Biochemist: The target is a DUF5067 domain-containing protein from Vagococcus sp., with this sequence: VVKDSESSYDSSKRVLKSPTFELTFLSAELKKDIDGNDSWYVYANIKNLSKESITPDSIWNAYLKFSDKEKSDEALYQQVLPKKDLDGSEYKTAIDNMSKEIKPNETMKVGVFYALPKDKSIFLSVINEDMTVFHTEELSIPFK

The starting binder is this nanobody: EVQLVESGGGLVQAGGSLRLSCVASGIIFRINIMAWYRQPPGNERDWVATILGDLTTYADSVKGRFTVSRDNAKNTLYLQMNSLEPEDTATYYCWDFSNRIWGQGTLVTVSS

The two are predicted to dock like this:
Amino acid sequence: VVKDSESSYDSSKRVLKSPTFELTFLSAELKKDIDGNDSWYVYANIKNLSKESITPDSIWNAYLKFSDKEKSDEALYQQVLPKKDLDGSEYKTAIDNMSKEIKPNETMKVGVFYALPKDKSIFLSVINEDMTVFHTEELSIPFK
Amino acid sequence: EVQLVESGGGLVQAGGSLRLSCVASGIIFRINIMAWYRQPPGNERDWVATILGDLTTYADSVKGRFTVSRDNAKNTLYLQMNSLEPEDTATYYCWDFSNRIWGQGTLVTVSS
């Protein structure tokens, strides 16, 4: 149940609930990219609670910020895998889903790669519909 | 390529109204979260309003006076601005959260 105009975040279940969607972080894992640089991958579920279709990347970019410092103005860059490395990989479906349509009441699994900061500190900031951060926490990666 | 083009700005007297349009072209995510921002002269860009599906949210300074809406058939985002005040003078930009792109802006000048 969603109240008008307010989102909430449950750290223990890793669930972001908004009036229009519910996003659950399912897992995150440490990886190496194709050049051997440290990266990490986060896998999530998004359920569309609205009466209109939504796209995962809009939700992701509007409500979530990952950074290497608790109070950083700069977000970590999402990594784009070259098509040749993405095709045939286990990540293809979830990454492709980021730009697809989630119809009303449907659910879609998505995934995003990020560069891993040198000191490996990662902070999640969760943003409300009024564009303010209402929750910040340091993430321990990996998790399931 | 996605492009956003704002229009509808101009000079208006305090108390007046304007409607801004933002037309999206290229690969279009008509279901994207979109927003209006404004940049007053000599200042930073400030958030004005966001639309996601049926949900609209507004900065306190414009609540009750501005209305964001969209026409998905025309790939157009609108901002209806009523009861304009000189403090609303700014270049207004639309923003697409999915593609992370801005429009070029449209200037609104509100004279006293």

Structural biologist: Every structure and binding effect here is a computer prediction, not a measurement.

Biochemist: The first step is p.Phe97Trp in the binder's CDR3, numbering sequentially along each chain. Which way, if any, is binding predicted to move?

Structural biologist: Sharply downward. Phe97 rests against the target's Asn61, Ala62 and Met131, and its backbone hydrogen-bonds to Asn61. Tryptophan yields no reliable pose, so perhaps the larger ring does not fit that space. The starting design remains the current lead.

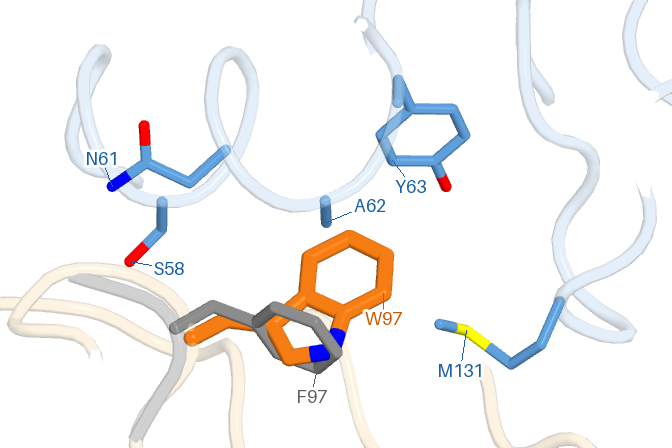
The p.Phe97Trp variant is laid onto the earlier pose near target Asn61, Ala62 and Met131, with the old side chain gray, the new one orange and target residues blue. Throughout, dashed lines are the polar contacts of just the one model drawn; the discussion ignores those that don't recur across predictions.

Biochemist: Does p.Ser98His, next door, outperform the current lead in predicted binding?

Structural biologist: No, it underperforms. Ser98 hydrogen-bonds to Asp57 and touches Ser58, both in a target helix. Histidine lies against the target's Thr55, Asp57 and Ser99, and bonds to Thr55 instead. The binder's Arg30 gains a salt bridge to target Glu101, but that apparently cannot make up for losing a small hydroxyl paired with a carboxylate.

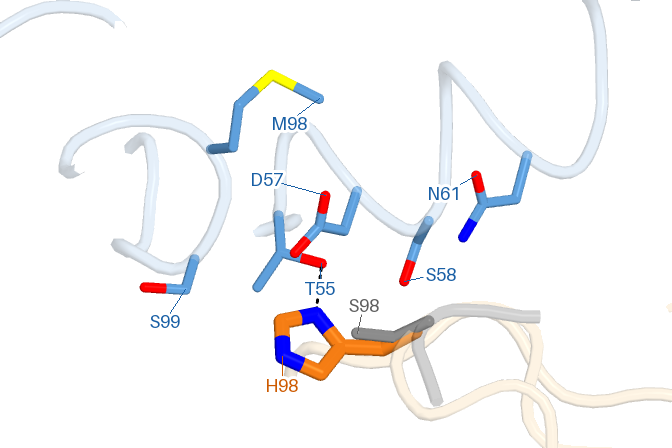
The p.Ser98His edit is shown with target Thr55, Asp57, Ser58 and Ser99.

Biochemist: What is p.Ile31Val, in CDR1, expected to do to binding?

Structural biologist: Nothing notable; it holds steady. Ile31 leans on the target's loop residues Ser53, Ile54 and Glu101. The slightly shorter valine keeps those contacts, reaches target Thr55 and forms a backbone-to-backbone hydrogen bond with it. The Arg30 salt bridge appears again. These additions bring no clear benefit, so isoleucine stays.

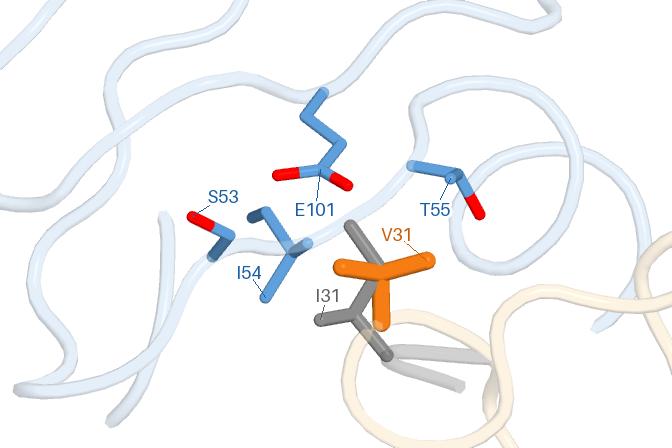
The p.Ile31Val edit is shown with target Ser53, Ile54, Thr55 and Glu101.

Biochemist: Is p.Ile33Pro, also in CDR1, predicted to improve on the current lead?

Structural biologist: No, it is a long way backward. Ile33 sits against the target's helical Ser58, Ile59 and Ala62, with a backbone hydrogen bond to Ser58. The proline variant has no trustworthy pose. Proline lacks a backbone NH and restricts the loop's shape, and either could disturb that arrangement.

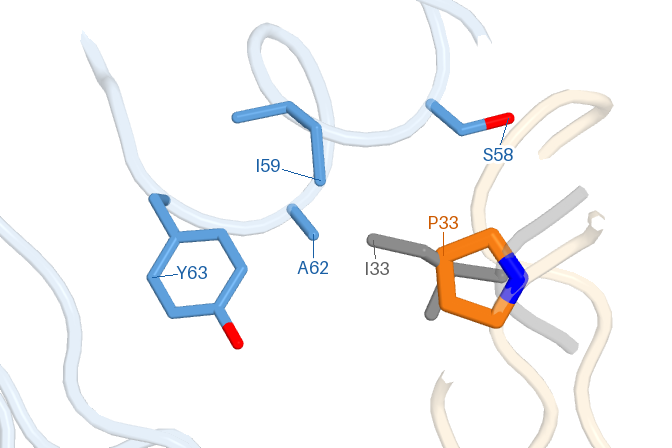
The p.Ile33Pro edit is shown with target Ser58, Ile59, Ala62 and Tyr63.

Biochemist: Would p.Gly53Asp, in CDR2, make a stronger or a weaker candidate?

Structural biologist: Much weaker, by the prediction. The binder's Gly53 only grazes the target's Glu52, and with aspartate the complex cannot be modelled with confidence. Repulsion between the acids is plausible, but so is a simple lack of room for a side chain.

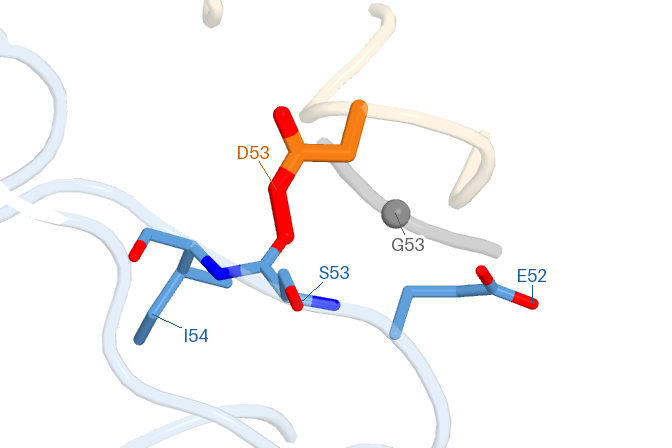
The p.Gly53Asp edit is shown with target Glu52, Ser53 and Ile54.

Biochemist: In what direction would p.Arg100His, in CDR3, move modelled binding?

Structural biologist: Steeply downward. Arg100 hydrogen-bonds to the target's Asn61, and the histidine variant has no dependable pose. A short, rigid ring may sit poorly where a flexible chain reached, though there are no new contacts to confirm that.

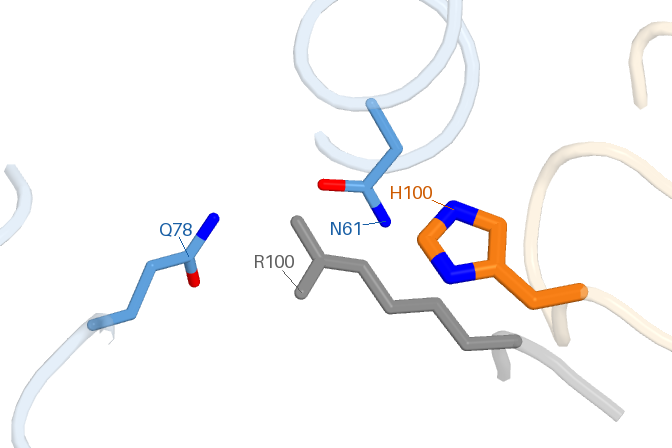
The p.Arg100His edit is shown with target Asn61 and Gln78.

Biochemist: Is p.Gly53Phe expected to outperform the current lead?

Structural biologist: No, it falls far short. Glycine's light touch on target Glu52 again gives way to an uncertain pose. Phenylalanine is uncharged, so repulsion cannot explain both results. More likely this position needs glycine's tiny size or its backbone freedom.

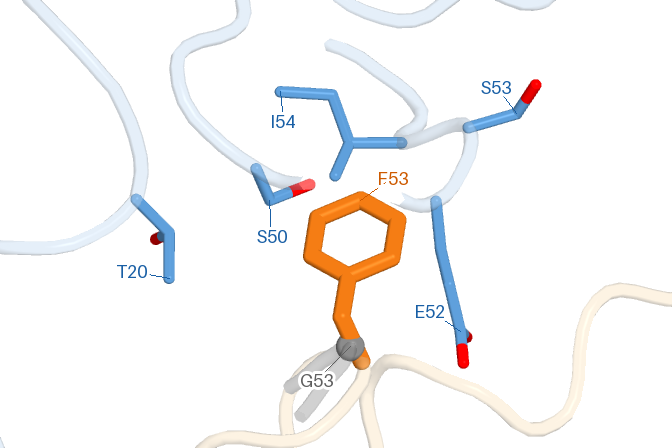
The p.Gly53Phe variant is laid onto the earlier pose near target Thr20, Ser50, Glu52 and Ile54.

Biochemist: What does p.Phe97Ser do to predicted binding?

Structural biologist: It weakens it greatly. Serine removes the ring that covers the target's Asn61, Ala62 and Met131, and no convincing pose emerges. With both a larger and a smaller residue faring badly, phenylalanine seems closely matched to this partly nonpolar patch.

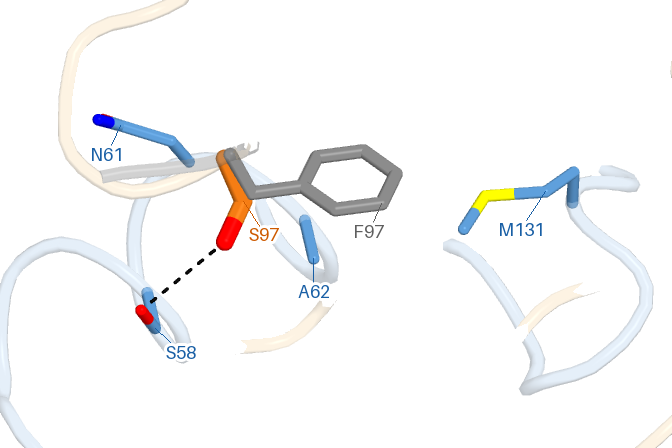
The p.Phe97Ser edit is shown with target Ser58, Asn61, Ala62 and Met131.

Biochemist: Does p.Arg100Leu come out as an improvement on the current lead?

Structural biologist: Yes, a predicted improvement, and it becomes the current lead. Leucine trades arginine's hydrogen bond to target Asn61 for packing against the same residue, so that bond looks dispensable. Given the histidine result, an aliphatic chain may suit this spot better than a polar ring. The binder's Arg30 also bridges to target Glu101, but it does so in variants that bring no gain too.

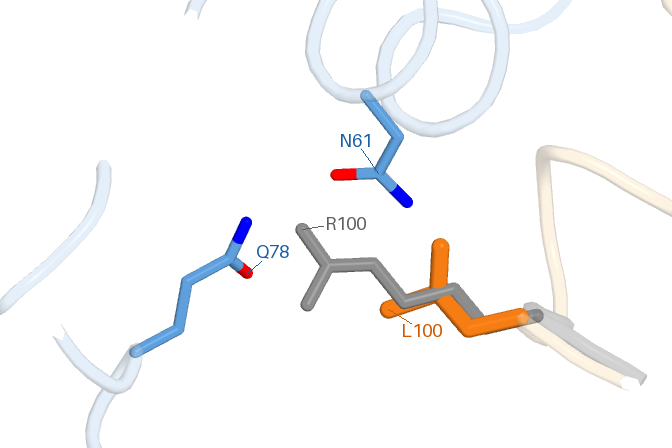
The p.Arg100Leu edit is shown with target Asn61 and Gln78.

Biochemist: With Leu100 in place, would p.Ser98Phe be a stronger or a weaker candidate?

Structural biologist: Far weaker, the prediction suggests. Phenylalanine lies against the target's Thr55, Asp57 and Ser99, but gives up serine's hydrogen bond to Asp57 and its contact with Ser58. A bulky, nonpolar ring is probably a poor neighbor for this polar, acidic surface.

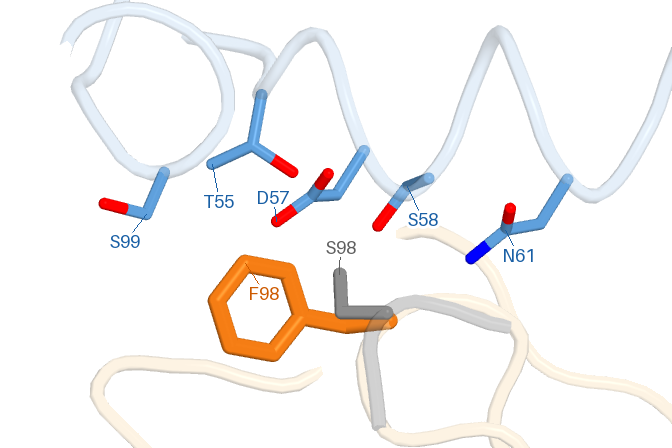
The p.Ser98Phe edit is shown with target Thr55, Asp57, Ser58 and Ser99.

Biochemist: Which way, if any, does p.Ile31Gly shift computed binding?

Structural biologist: Strongly upward, so it joins Leu100 in the current lead. Isoleucine's packing on the target's Ile54, Thr55 and Glu101 disappears, as does the Arg30 salt bridge. Instead, glycine hydrogen-bonds through its backbone to target Thr55, including to that residue's own backbone. Over in CDR2, Asp54 now touches the target's Ser50 and Lys51 and bonds to the Lys51 backbone. I infer that removing the side chain lets both binder loops settle more closely against the target.

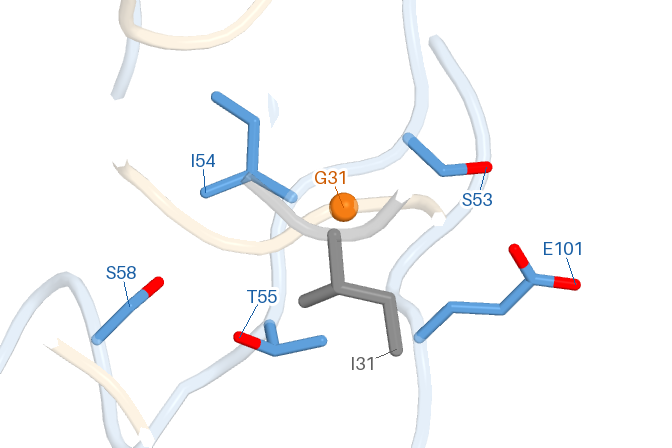
The p.Ile31Gly edit is shown with target Ser53, Ile54, Thr55 and Glu101.

Biochemist: Does p.Gly31Leu outperform that current lead in the predictions?

Structural biologist: No, it underperforms badly. Leucine touches the target's Ser53, Thr55 and Glu101, keeps the backbone-to-backbone bond and restores the Arg30 salt bridge. But the other bond to Thr55 goes, the binder's Asp54 loses its Ser50 contact and Lys51 bond, and Phe97 leaves target Ser58. Local packing seems to come at the expense of fit elsewhere.

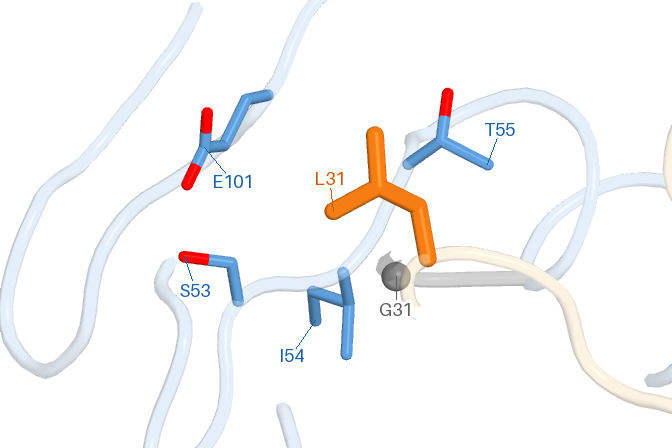
The p.Gly31Leu edit is shown with target Ser53, Ile54, Thr55 and Glu101.

Biochemist: What effect is p.Gly31Phe predicted to have on binding?

Structural biologist: It weakens it. The ring rests on the target's Ser53, Ile54 and Glu101, and of glycine's bonds to Thr55 only the backbone-to-backbone one survives. The binder's Asp54 loses target Ser50, and its Leu55 loses target Pro19. The setback is smaller than with leucine, so the cost does not simply track size, but both side chains appear to unsettle CDR2. Glycine stays.

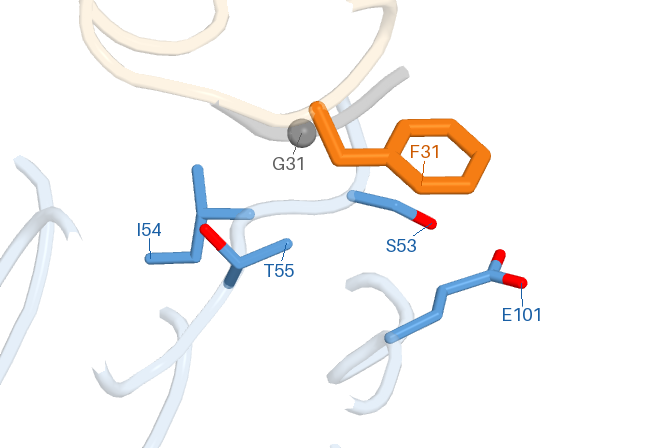
The p.Gly31Phe edit is shown with target Ser53, Ile54, Thr55 and Glu101.

Biochemist: Would p.Ser98Tyr be a predicted improvement on the current lead?

Structural biologist: No, a major setback. Serine here hydrogen-bonds to the target's Thr55 and Asp57. Tyrosine merely presses against them, touching target Ser99 and bonding to its backbone, while the binder's Arg30 picks up a contact with target Ser53. Every ring tried at this position loses the Asp57 bond, which suggests a hydroxyl needs to be on a short side chain to make it.

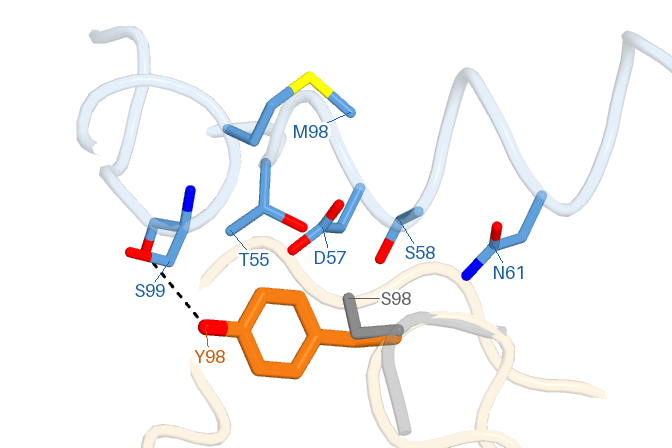
The p.Ser98Tyr edit is shown with target Thr55, Asp57, Ser58 and Ser99.

Biochemist: Is p.Leu52Ile, in CDR2, expected to be a stronger or a weaker candidate?

Structural biologist: Stronger, it seems, and it becomes the current lead. By this stage Leu52 touches only the target's Tyr63. Isoleucine keeps that and reaches target Thr20, a contact leucine had in the starting design, while the binder's Ile33 regains target Ala62. The isomers are equally large and similarly hydrophobic, so the gain probably comes from shape, with branching nearer the backbone filling this space better.

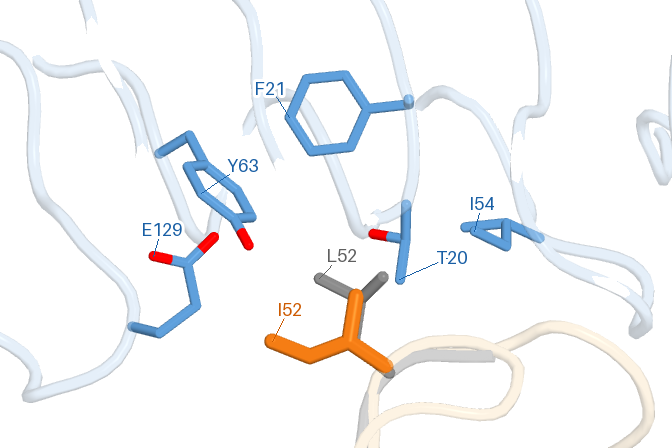
The p.Leu52Ile edit is shown with target Thr20, Phe21, Tyr63 and Glu129.

Biochemist: In what direction, if any, would p.Asn32Ser, in CDR1, move predicted binding?

Structural biologist: In neither; it stays about level. Asn32 hydrogen-bonds to target Thr55, whereas serine only brushes the target's Thr55 and Ser58. The binder's Gly31 also loses a bond to Thr55, while Ile52 gains a contact with target Glu129. The lost bonds may be offset, or may matter little individually. Asparagine stays.

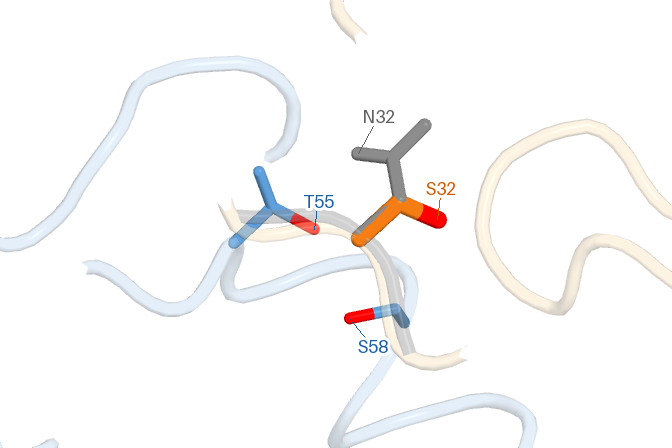
The p.Asn32Ser edit is shown with target Thr55 and Ser58.

Biochemist: Which design comes out best overall?

Structural biologist: The one carrying p.Ile31Gly+p.Leu52Ile+p.Arg100Leu. It is predicted to bind far better than the starting design, with a confidently modelled interface, and its sequence is: EVQLVESGGGLVQAGGSLRLSCVASGIIFRGNIMAWYRQPPGNERDWVATIIGDLTTYADSVKGRFTVSRDNAKNTLYLQMNSLEPEDTATYYCWDFSNLIWGQGTLVTVSS

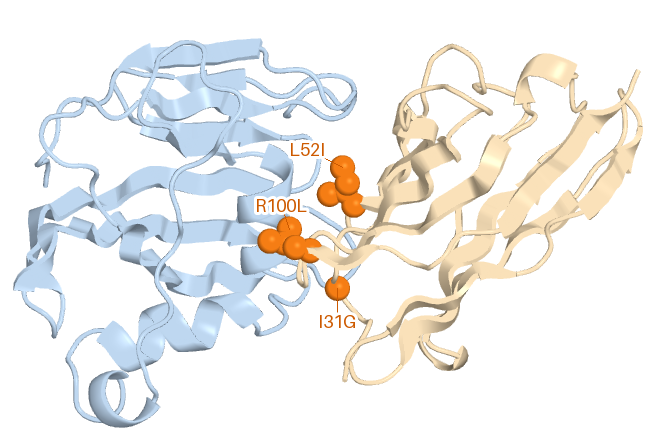
The whole final complex has the target in pale blue and the binder in pale orange, with side chains that differ from the start as orange spheres.

Biochemist: So what does this target want from a binder?

Structural biologist: Along the target's helical stretch from Asp57 to Tyr63, the predictions favor well-fitted hydrophobic side chains: the binder's Ile33 on Ile59 and Ala62, Phe97 on Ser58 and Ala62, Ile52 between Tyr63 and the loop residue Thr20, and Leu100 on Asn61. Target Asp57 prefers a small hydrogen-bonding partner, the binder's Ser98.

Against the target loop from Ser50 to Thr55, they favor glycine at binder positions 31 and 53, with Gly31 bonding to Thr55 and the binder's Asp54 meeting Ser50 and Lys51. Binder position 32 accepts asparagine or serine. The binder's Trp47, Thr50 and Thr57 cover the target loop from Glu129 to Met131, though no edit tests them.

In the binder, the predictions argue against rings at 98, tryptophan or serine at 97, proline at 33, histidine at 100 and replacing either glycine. They give no consistent reward for the Arg30 salt bridge, and appear to favor a close fit across the loops over any single added contact.